Nanobody substitutions against a Dyadobacter CHRD domain-containing protein

Target, the CHRD domain-containing protein: MAFSCDDHVVPEEPTEEPVTAFTSTSAGLAFNLVIYNYTFGSLGMVPVMEHGIVRVNADVNSVGILPTVDDKKIISNEAAAVKIFGVFEVVTPELKKIYYRPYAILENGNVIYGNVNSIISNP

Starting nanobody, numbered sequentially along the chain: QVQLVESGGGLVQPGGSLRLSCAASGSTSSIIPMGWYRQAPGEQRESVASMPPGYPPLYADSVKGRFTISRDNAKNTVALQMNSLKPEDTAVYYCHAFAFLPGRFTEYWGQGTQVTVSS

Computed backbone of the complex, before any changes:
Amino acid sequence: MAFSCDDHVVPEEPTEEPVTAFTSTSAGLAFNLVIYNYTFGSLGMVPVMEHGIVRVNADVNSVGILPTVDDKKIISNEAAAVKIFGVFEVVTPELKKIYYRPYAILENGNVIYGNVNSIISNP
Amino acid sequence: QVQLVESGGGLVQPGGSLRLSCAASGSTSSIIPMGWYRQAPGEQRESVASMPPGYPPLYADSVKGRFTISRDNAKNTVALQMNSLKPEDTAVYYCHAFAFLPGRFTEYWGQGTQVTVSS
Repeated sequence: MAFSCDDHVVPEEPTEEPVTAFTSTSAGLAFNLVIYNYTFGSLGMVPVMEHGIVRVNADVNSVGILPTVDDKKIISNEAAAVKIFGVFEVVTPELKKIYYRPYAILENGNVIYGNVNSIISNP
Repeated sequence: QVQLVESGGGLVQPGGSLRLSCAASGSTSSIIPMGWYRQAPGEQRESVASMPPGYPPLYADSVKGRFTISRDNAKNTVALQMNSLKPEDTAVYYCHAFAFLPGRFTEYWGQGTQVTVSS
């Protein structure tokens, strides 16, 4: 009697619907700008009505801040698609540590966020 | 392999004009030429003008009203029209671009083009 462990590959059942989701978010500094990029990894059936970056300016020693759509929005002029997007804001002297994440407001009113990250603009 | 190629520099009298151009070559669909920096001898590079996609142009205070940046998205080029040139504008002018990559930026610099404003 022999046991075989090799191999039944069960086909993965397709997930029942795609969802609107982000896969990456980063920022950099150039040209006196904060330059943000973010990527939709997928789009769901509910249309995206608005997307961009939400951000909070905080003290350089701050921790754990989570921006929402009630904070400063930097709104993309482009329709949502599965691709990388960029948005920008001018560096000002009061910008110290910026917490940011991408957001999407769906037609049904739901808000989708990506992962939060931070960048120091003026140490 | 991506290259930024500047052109249009030269020697000009005070009050004259020059037009700089920068084109990205190679695999350019993810490369976004953003604008121009300059560097005079013994100085740090400084931002001169930028034109982020979808945003108004930005200028250094010292060039506002004299320089105009423009972009041709179809050719992936950025240009700088420099009018009313002053000796203080003498510098090497560099085109600067980014590639947006998941989770990061990659920066590209041109080789530079000399602008000399002298009587």

Every structure and every effect on binding here came from a computer model, and none was measured.

Design 1. The substitution was F to W at position 105 in CDR3, where the phenylalanine lay against target A27, G28 and I35. The binder bearing it was predicted to underperform its parent, the starting nanobody. The model could not place it reliably, so there were no new contacts to interpret, though the larger ring may have been hard to accommodate.

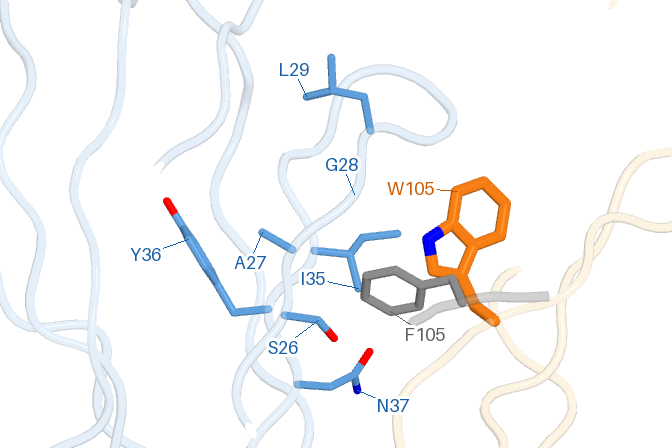
F to W at position 105, with the old side chain gray, the new one orange and target residues including A27, G28 and I35 blue. In every panel, a dashed line is a polar contact in that particular model; the text goes by what most predictions agree on, which may be fewer bonds.

Design 2. Two CDR1 substitutions came together, I to A at position 32 and G to I at position 35. Binder I32 had no consistent contact, and G35 only grazed target F31. The pair greatly strengthened the predicted interaction, and this design became the parent. The new isoleucine rested on target L29 and L33, while A32 brushed target I35. The binder shifted, bringing its P33 onto target L33 and F88 and its Y55 onto target E89. Binder M34 left target F31 and F88, and binder Y37 lost its hydrogen bond to the F31 backbone. Filling the space beside two leucines with a hydrophobic side chain plausibly helped, but neither substitution was tested alone.

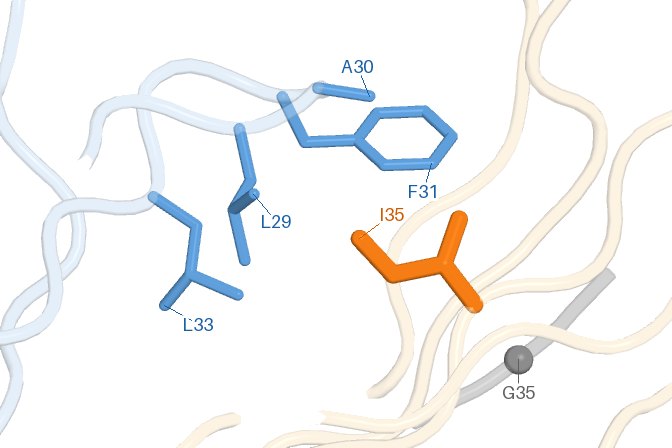
G to I at position 35 near target L29, F31 and L33, with the old binder laid onto the new pose.

Design 3. The binder was altered by P to F at position 33 in CDR1 and G to W at position 103 in CDR3. The proline sat on target L33 and F88, and the glycine skimmed target I84. The modelled grip loosened. F33 added target I35 to the proline's contacts, while W103 still hardly reached I84. As the pose moved, binder P52 met target L33, but S50 left target F31 and Y55 lost its hydrogen bond to the target V90 backbone. Bulk at either position may have displaced CDR2.

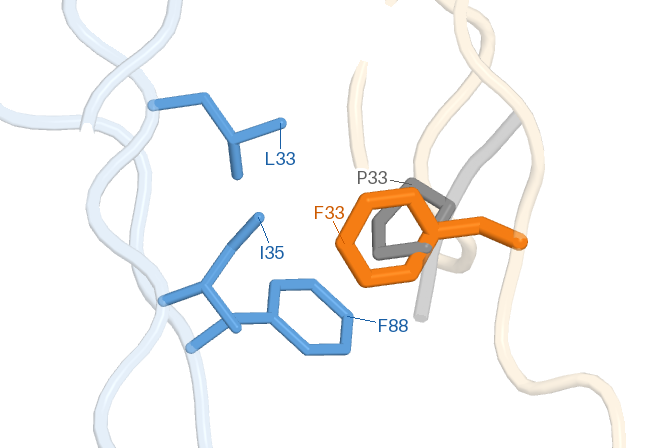
P to F at position 33, with target L33, I35 and F88.

Design 4. Next came P to L at position 52, a CDR2 residue that leaned on target F88. Binding dropped sharply, per the model. The leucine touched target L33 instead. Proline rings often stack well on aromatic rings and also restrain a loop, so the substitution may have cost both packing and shape.

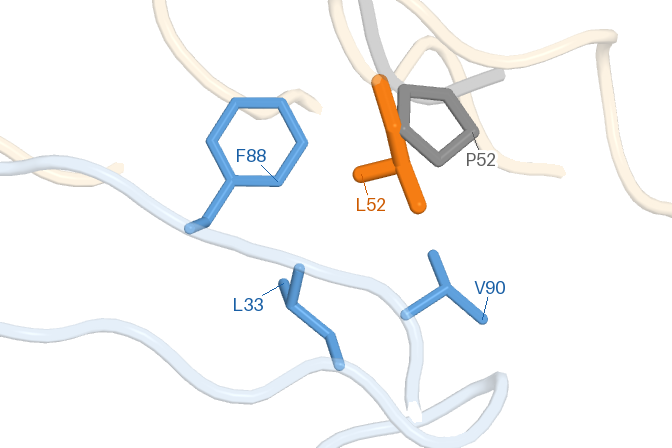
P to L at position 52, with target L33, F88 and V90.

Design 5. This combined F to L at position 98 with F to Y at position 105, both in CDR3. F98 touched target A27, L29 and I35, and F105 spanned target T25, S26, A27, I35 and N37. The binder bearing both underperformed the parent in the prediction. L98 kept only L29 and Y105 only A27, although binder P52 gained target L33. Thinner coverage of the target's strands was the likely cause, with neither substitution separately to blame.

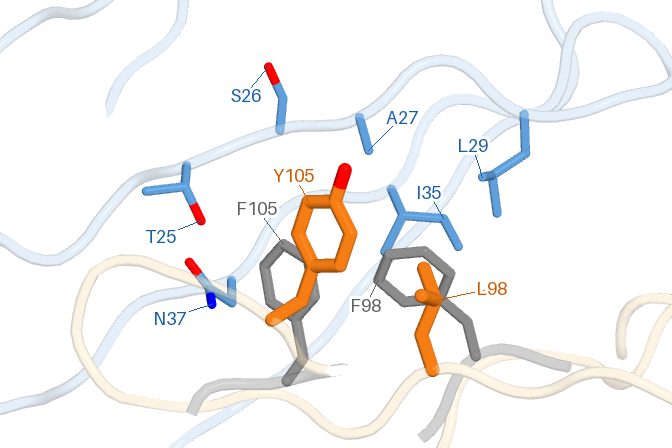
F to Y at position 105 and F to L at position 98, with target residues including A27, L29, I35 and N37.

Design 6. The substitution was G to L at position 103, where the glycine made only glancing contact with target I84. It left the predicted interaction about the same, and the parent was retained. The leucine scarcely touched I84 either, though binder P102 gained a backbone-to-backbone hydrogen bond with it. The added side chain probably buried too little surface to matter.

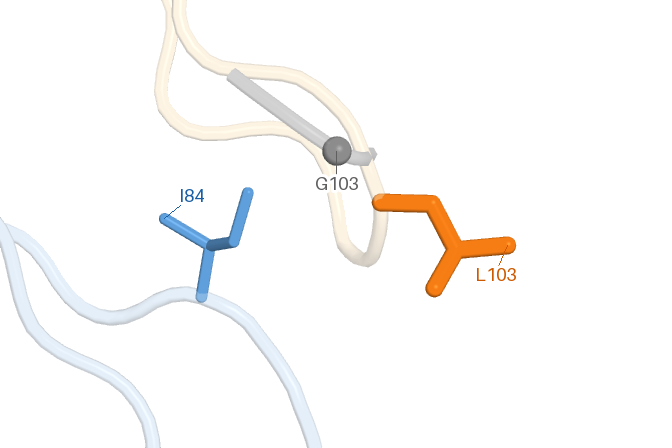
G to L at position 103, with target I84.

Design 7. The binder was altered by L to V at position 58 in CDR2 and F to W at position 105. L58 lay against target F31, and F105 covered target T25 to A27, I35 and N37. The computed grip became far looser, and no dependable pose emerged. A shorter valine might have fallen short of F31 and tryptophan might have crowded its site, but no contacts were available to check either idea.

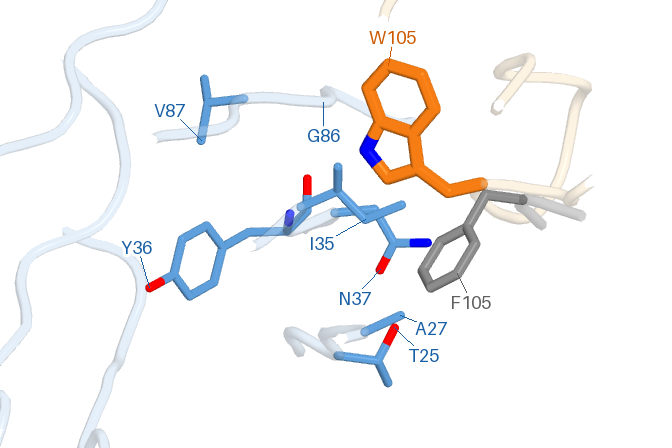
F to W at position 105 near target T25, A27, I35 and N37, with the variant laid onto the earlier design's pose.

Design 8. Here P to I at position 33 replaced the ring that touched target L33 and F88. Predicted binding fell steeply. The isoleucine contacted target I35 instead, and binder Y55 lost both target E89 and its hydrogen bond to the V90 backbone. CDR3 gains did not compensate: F98 reached target A30, F100 reached target I84, and R104 made a backbone hydrogen bond to target S26. Proline's compact, rigid shape may have helped seat the neighbouring loops.

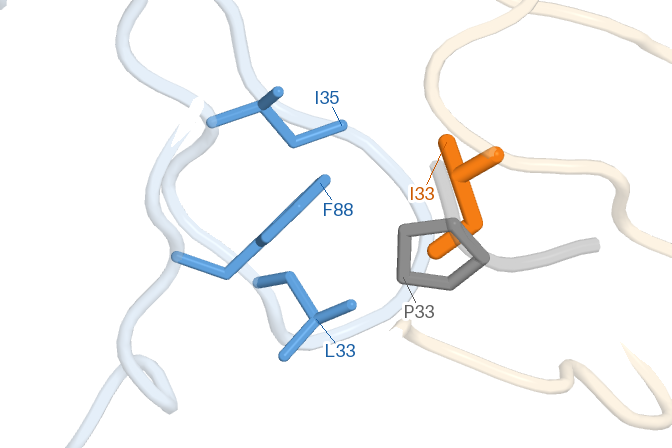
P to I at position 33, with target L33, I35 and F88.

Design 9. F to W at position 105 was made alone on the current parent, whose phenylalanine contacted target T25, S26, A27, I35 and N37. This binder was predicted to underperform the parent by a wide margin. The tryptophan kept I35 and N37 but traded the T25 to A27 strand for target I84 and G86, while binder P52 picked up target L33. The larger ring apparently could not sit where phenylalanine had bridged the strands.

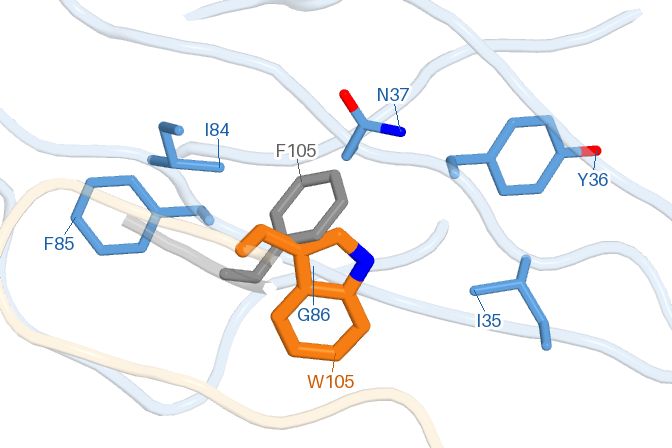
F to W at position 105 near target I35, N37, I84 and G86, with the old binder laid onto the new pose.

Design 10. The substitution was R to D at position 104 in CDR3, where the arginine only brushed target N37 and I84. The thing to know is that it strengthened the predicted interaction, making this design the parent. D104 formed a backbone hydrogen bond to target N37. A short aspartate may have favored a turn that positioned this bond, although the contacts did not show whether reversing the charge mattered.

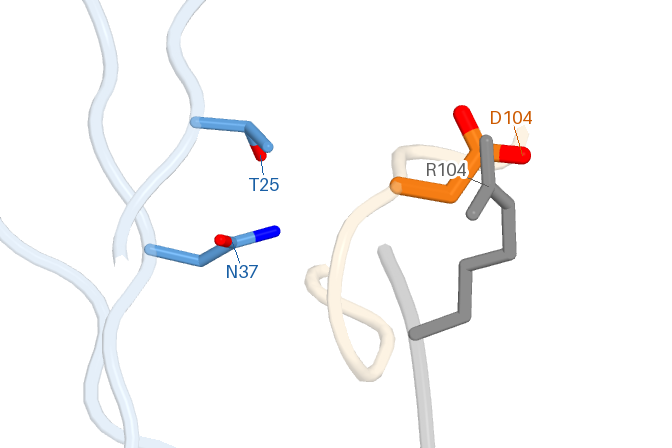
R to D at position 104 near target T25 and N37, with the old binder laid onto the new pose.

Design 11. The new parent was altered by P to V at position 33, which still faced target L33 and F88. Its modelled grip loosened greatly. Valine kept both partners, so the local contacts did not explain the result. Elsewhere, binder A32 moved from target I35 to F88, binder I35 lost target L29, Y55 switched its hydrogen bond from the backbone of target V90 to that of F88, and F105 gained target G28. These rearrangements again suggested a structural role for proline.

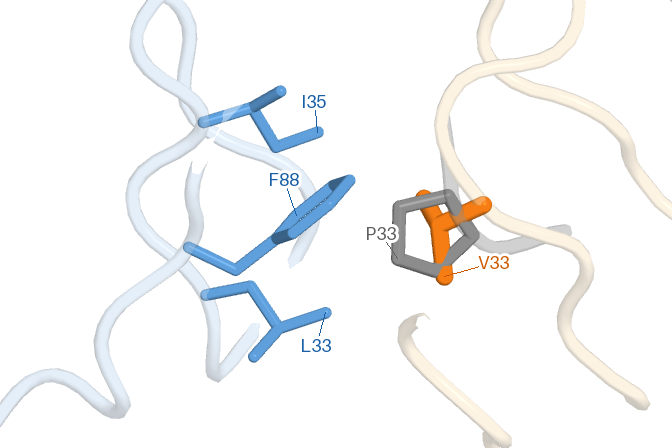
P to V at position 33, with target L33, I35 and F88.

Design 12. S to T at position 50 in CDR2 was paired with F to W at position 98. S50 touched target F31, and F98 now touched target L29 and I35. Binding dropped, according to the model. Both replacements kept those contacts, and W98 added target A27. However, binder F100 lost target Y36, L101 lost its backbone hydrogen bond to target N37, and P102 lost target I84. The larger ring may have nudged CDR3 away, though the threonine could also have contributed.

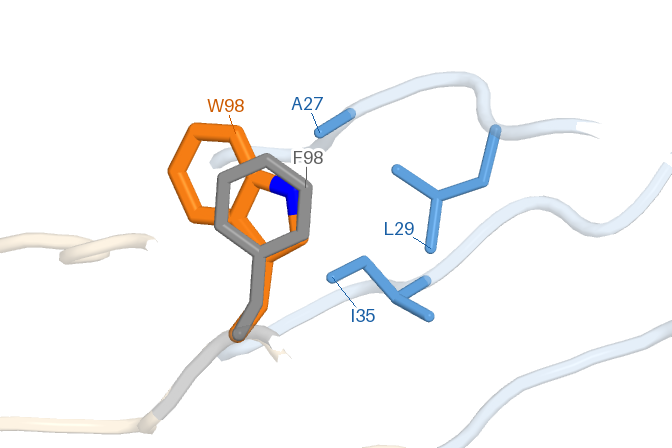
F to W at position 98, with target A27, L29 and I35.

Design 13. F to N at position 98 put a small polar group where the ring met target L29 and I35. The resulting binder fell far below the parent in predicted performance. N98 retained only I35, and the pose changed. Binder P33 gained target I35 as A32 lost it, binder I35 left target L29, and F100 left target Y36. An amide was probably a poor partner for this hydrophobic patch.

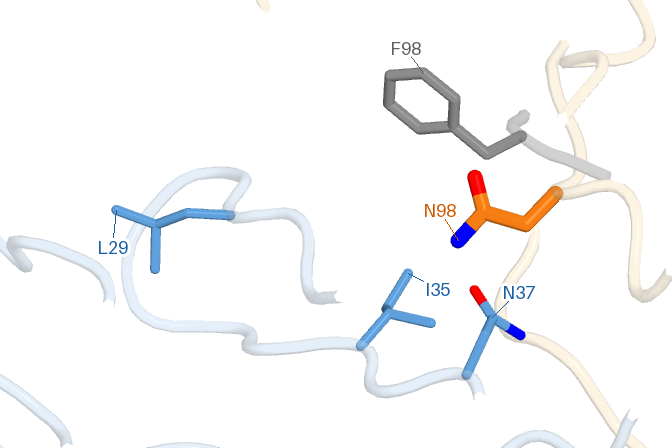
F to N at position 98, with target L29, I35 and N37.

Design 14. This joined P to W at position 33 with P to F at position 52. Both prolines touched target F88, and P33 also touched target L33. Together the substitutions severely weakened the computed interaction, leaving no trustworthy pose. That was consistent with the earlier single substitutions at each site, and suggested that large aromatics could not stand in for compact prolines.

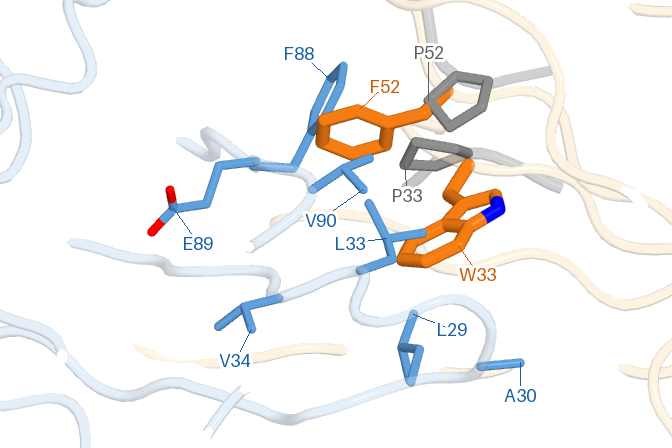
P to W at position 33 and P to F at position 52 near target L33, F88 and V90, with the variant laid onto the earlier design's pose.

Design 15. The binder was altered by F to I at position 105, whose ring stretched across target T25 to A27 and I35 to N37. Its predicted grip slackened greatly. Isoleucine held S26, I35 and N37 but missed T25, A27 and Y36, and binder L101 lost its backbone hydrogen bond to N37. Hydrophobicity alone seemed insufficient without the flat ring's reach.

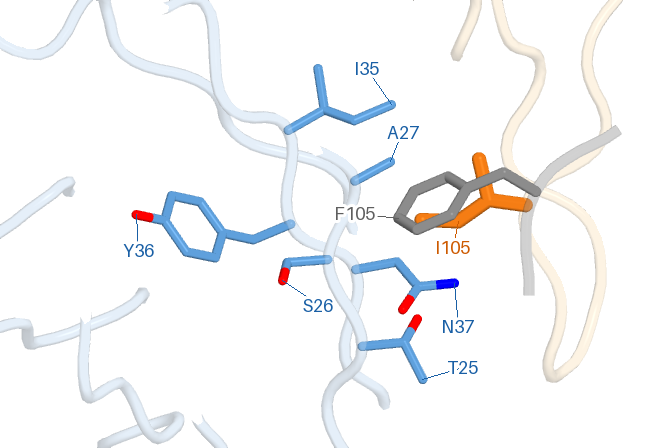
F to I at position 105, with target T25 to A27 and I35 to N37.

Design 16. S to I at position 50 enlarged a side chain lying against target F31. Modelled binding fell heavily, and the binder could not be placed with confidence. Although isoleucine generally suits an aromatic partner, there was probably too little room here for a branched side chain.

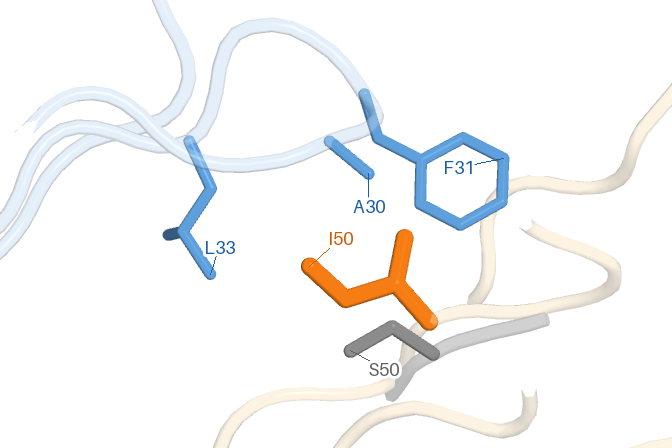
S to I at position 50 near target A30, F31 and L33, with the variant laid onto the earlier design's pose.

The best overall was design 10, which carried I to A at position 32, G to I at position 35 and R to D at position 104. It had a confidently modelled interface and was predicted to bind far better than the starting nanobody.

Its sequence: QVQLVESGGGLVQPGGSLRLSCAASGSTSSIAPMIWYRQAPGEQRESVASMPPGYPPLYADSVKGRFTISRDNAKNTVALQMNSLKPEDTAVYYCHAFAFLPGDFTEYWGQGTQVTVSS

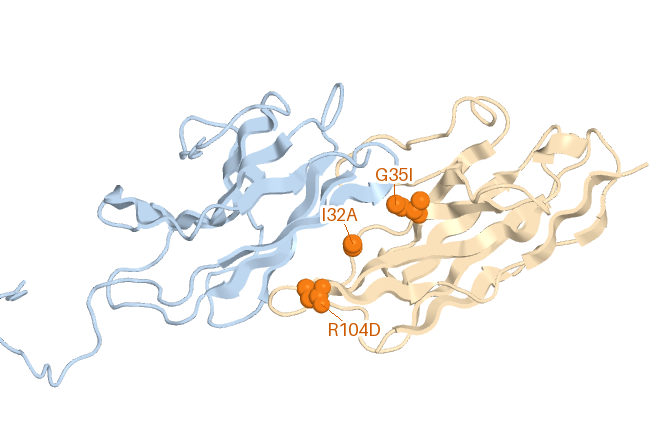
The whole final complex, with the target pale blue, the binder pale orange and the side chains that differ from the start as orange spheres.

The predictions favored close-fitting hydrophobic coverage of the target's strands. In CDR3, that meant binder F98 on target L29 and I35, F100 on target I35 to N37 and G86, and F105 bridging target T25 to A27 and I35 to N37. Backbone hydrogen bonds linked binder L101 and D104 to target N37, with aspartate preferred to arginine at 104. In CDR1, the favored pairing was a small alanine at 32 with an isoleucine at 35 reaching target L29.

Around target F88, the predictions favored keeping binder P33 and P52, alongside the untested P53 and Y55, whose contacts included a hydrogen bond from the tyrosine to the target V90 backbone. The target's loop residue F31 sat against binder S47, S50 and L58, with a small side chain preferred at 50. The changes to avoid were replacing P33 or P52, enlarging S50, making position 98 small and polar, and exchanging F105 for a larger ring or a branched aliphatic side chain. Extra bulk at position 103 brought no predicted benefit.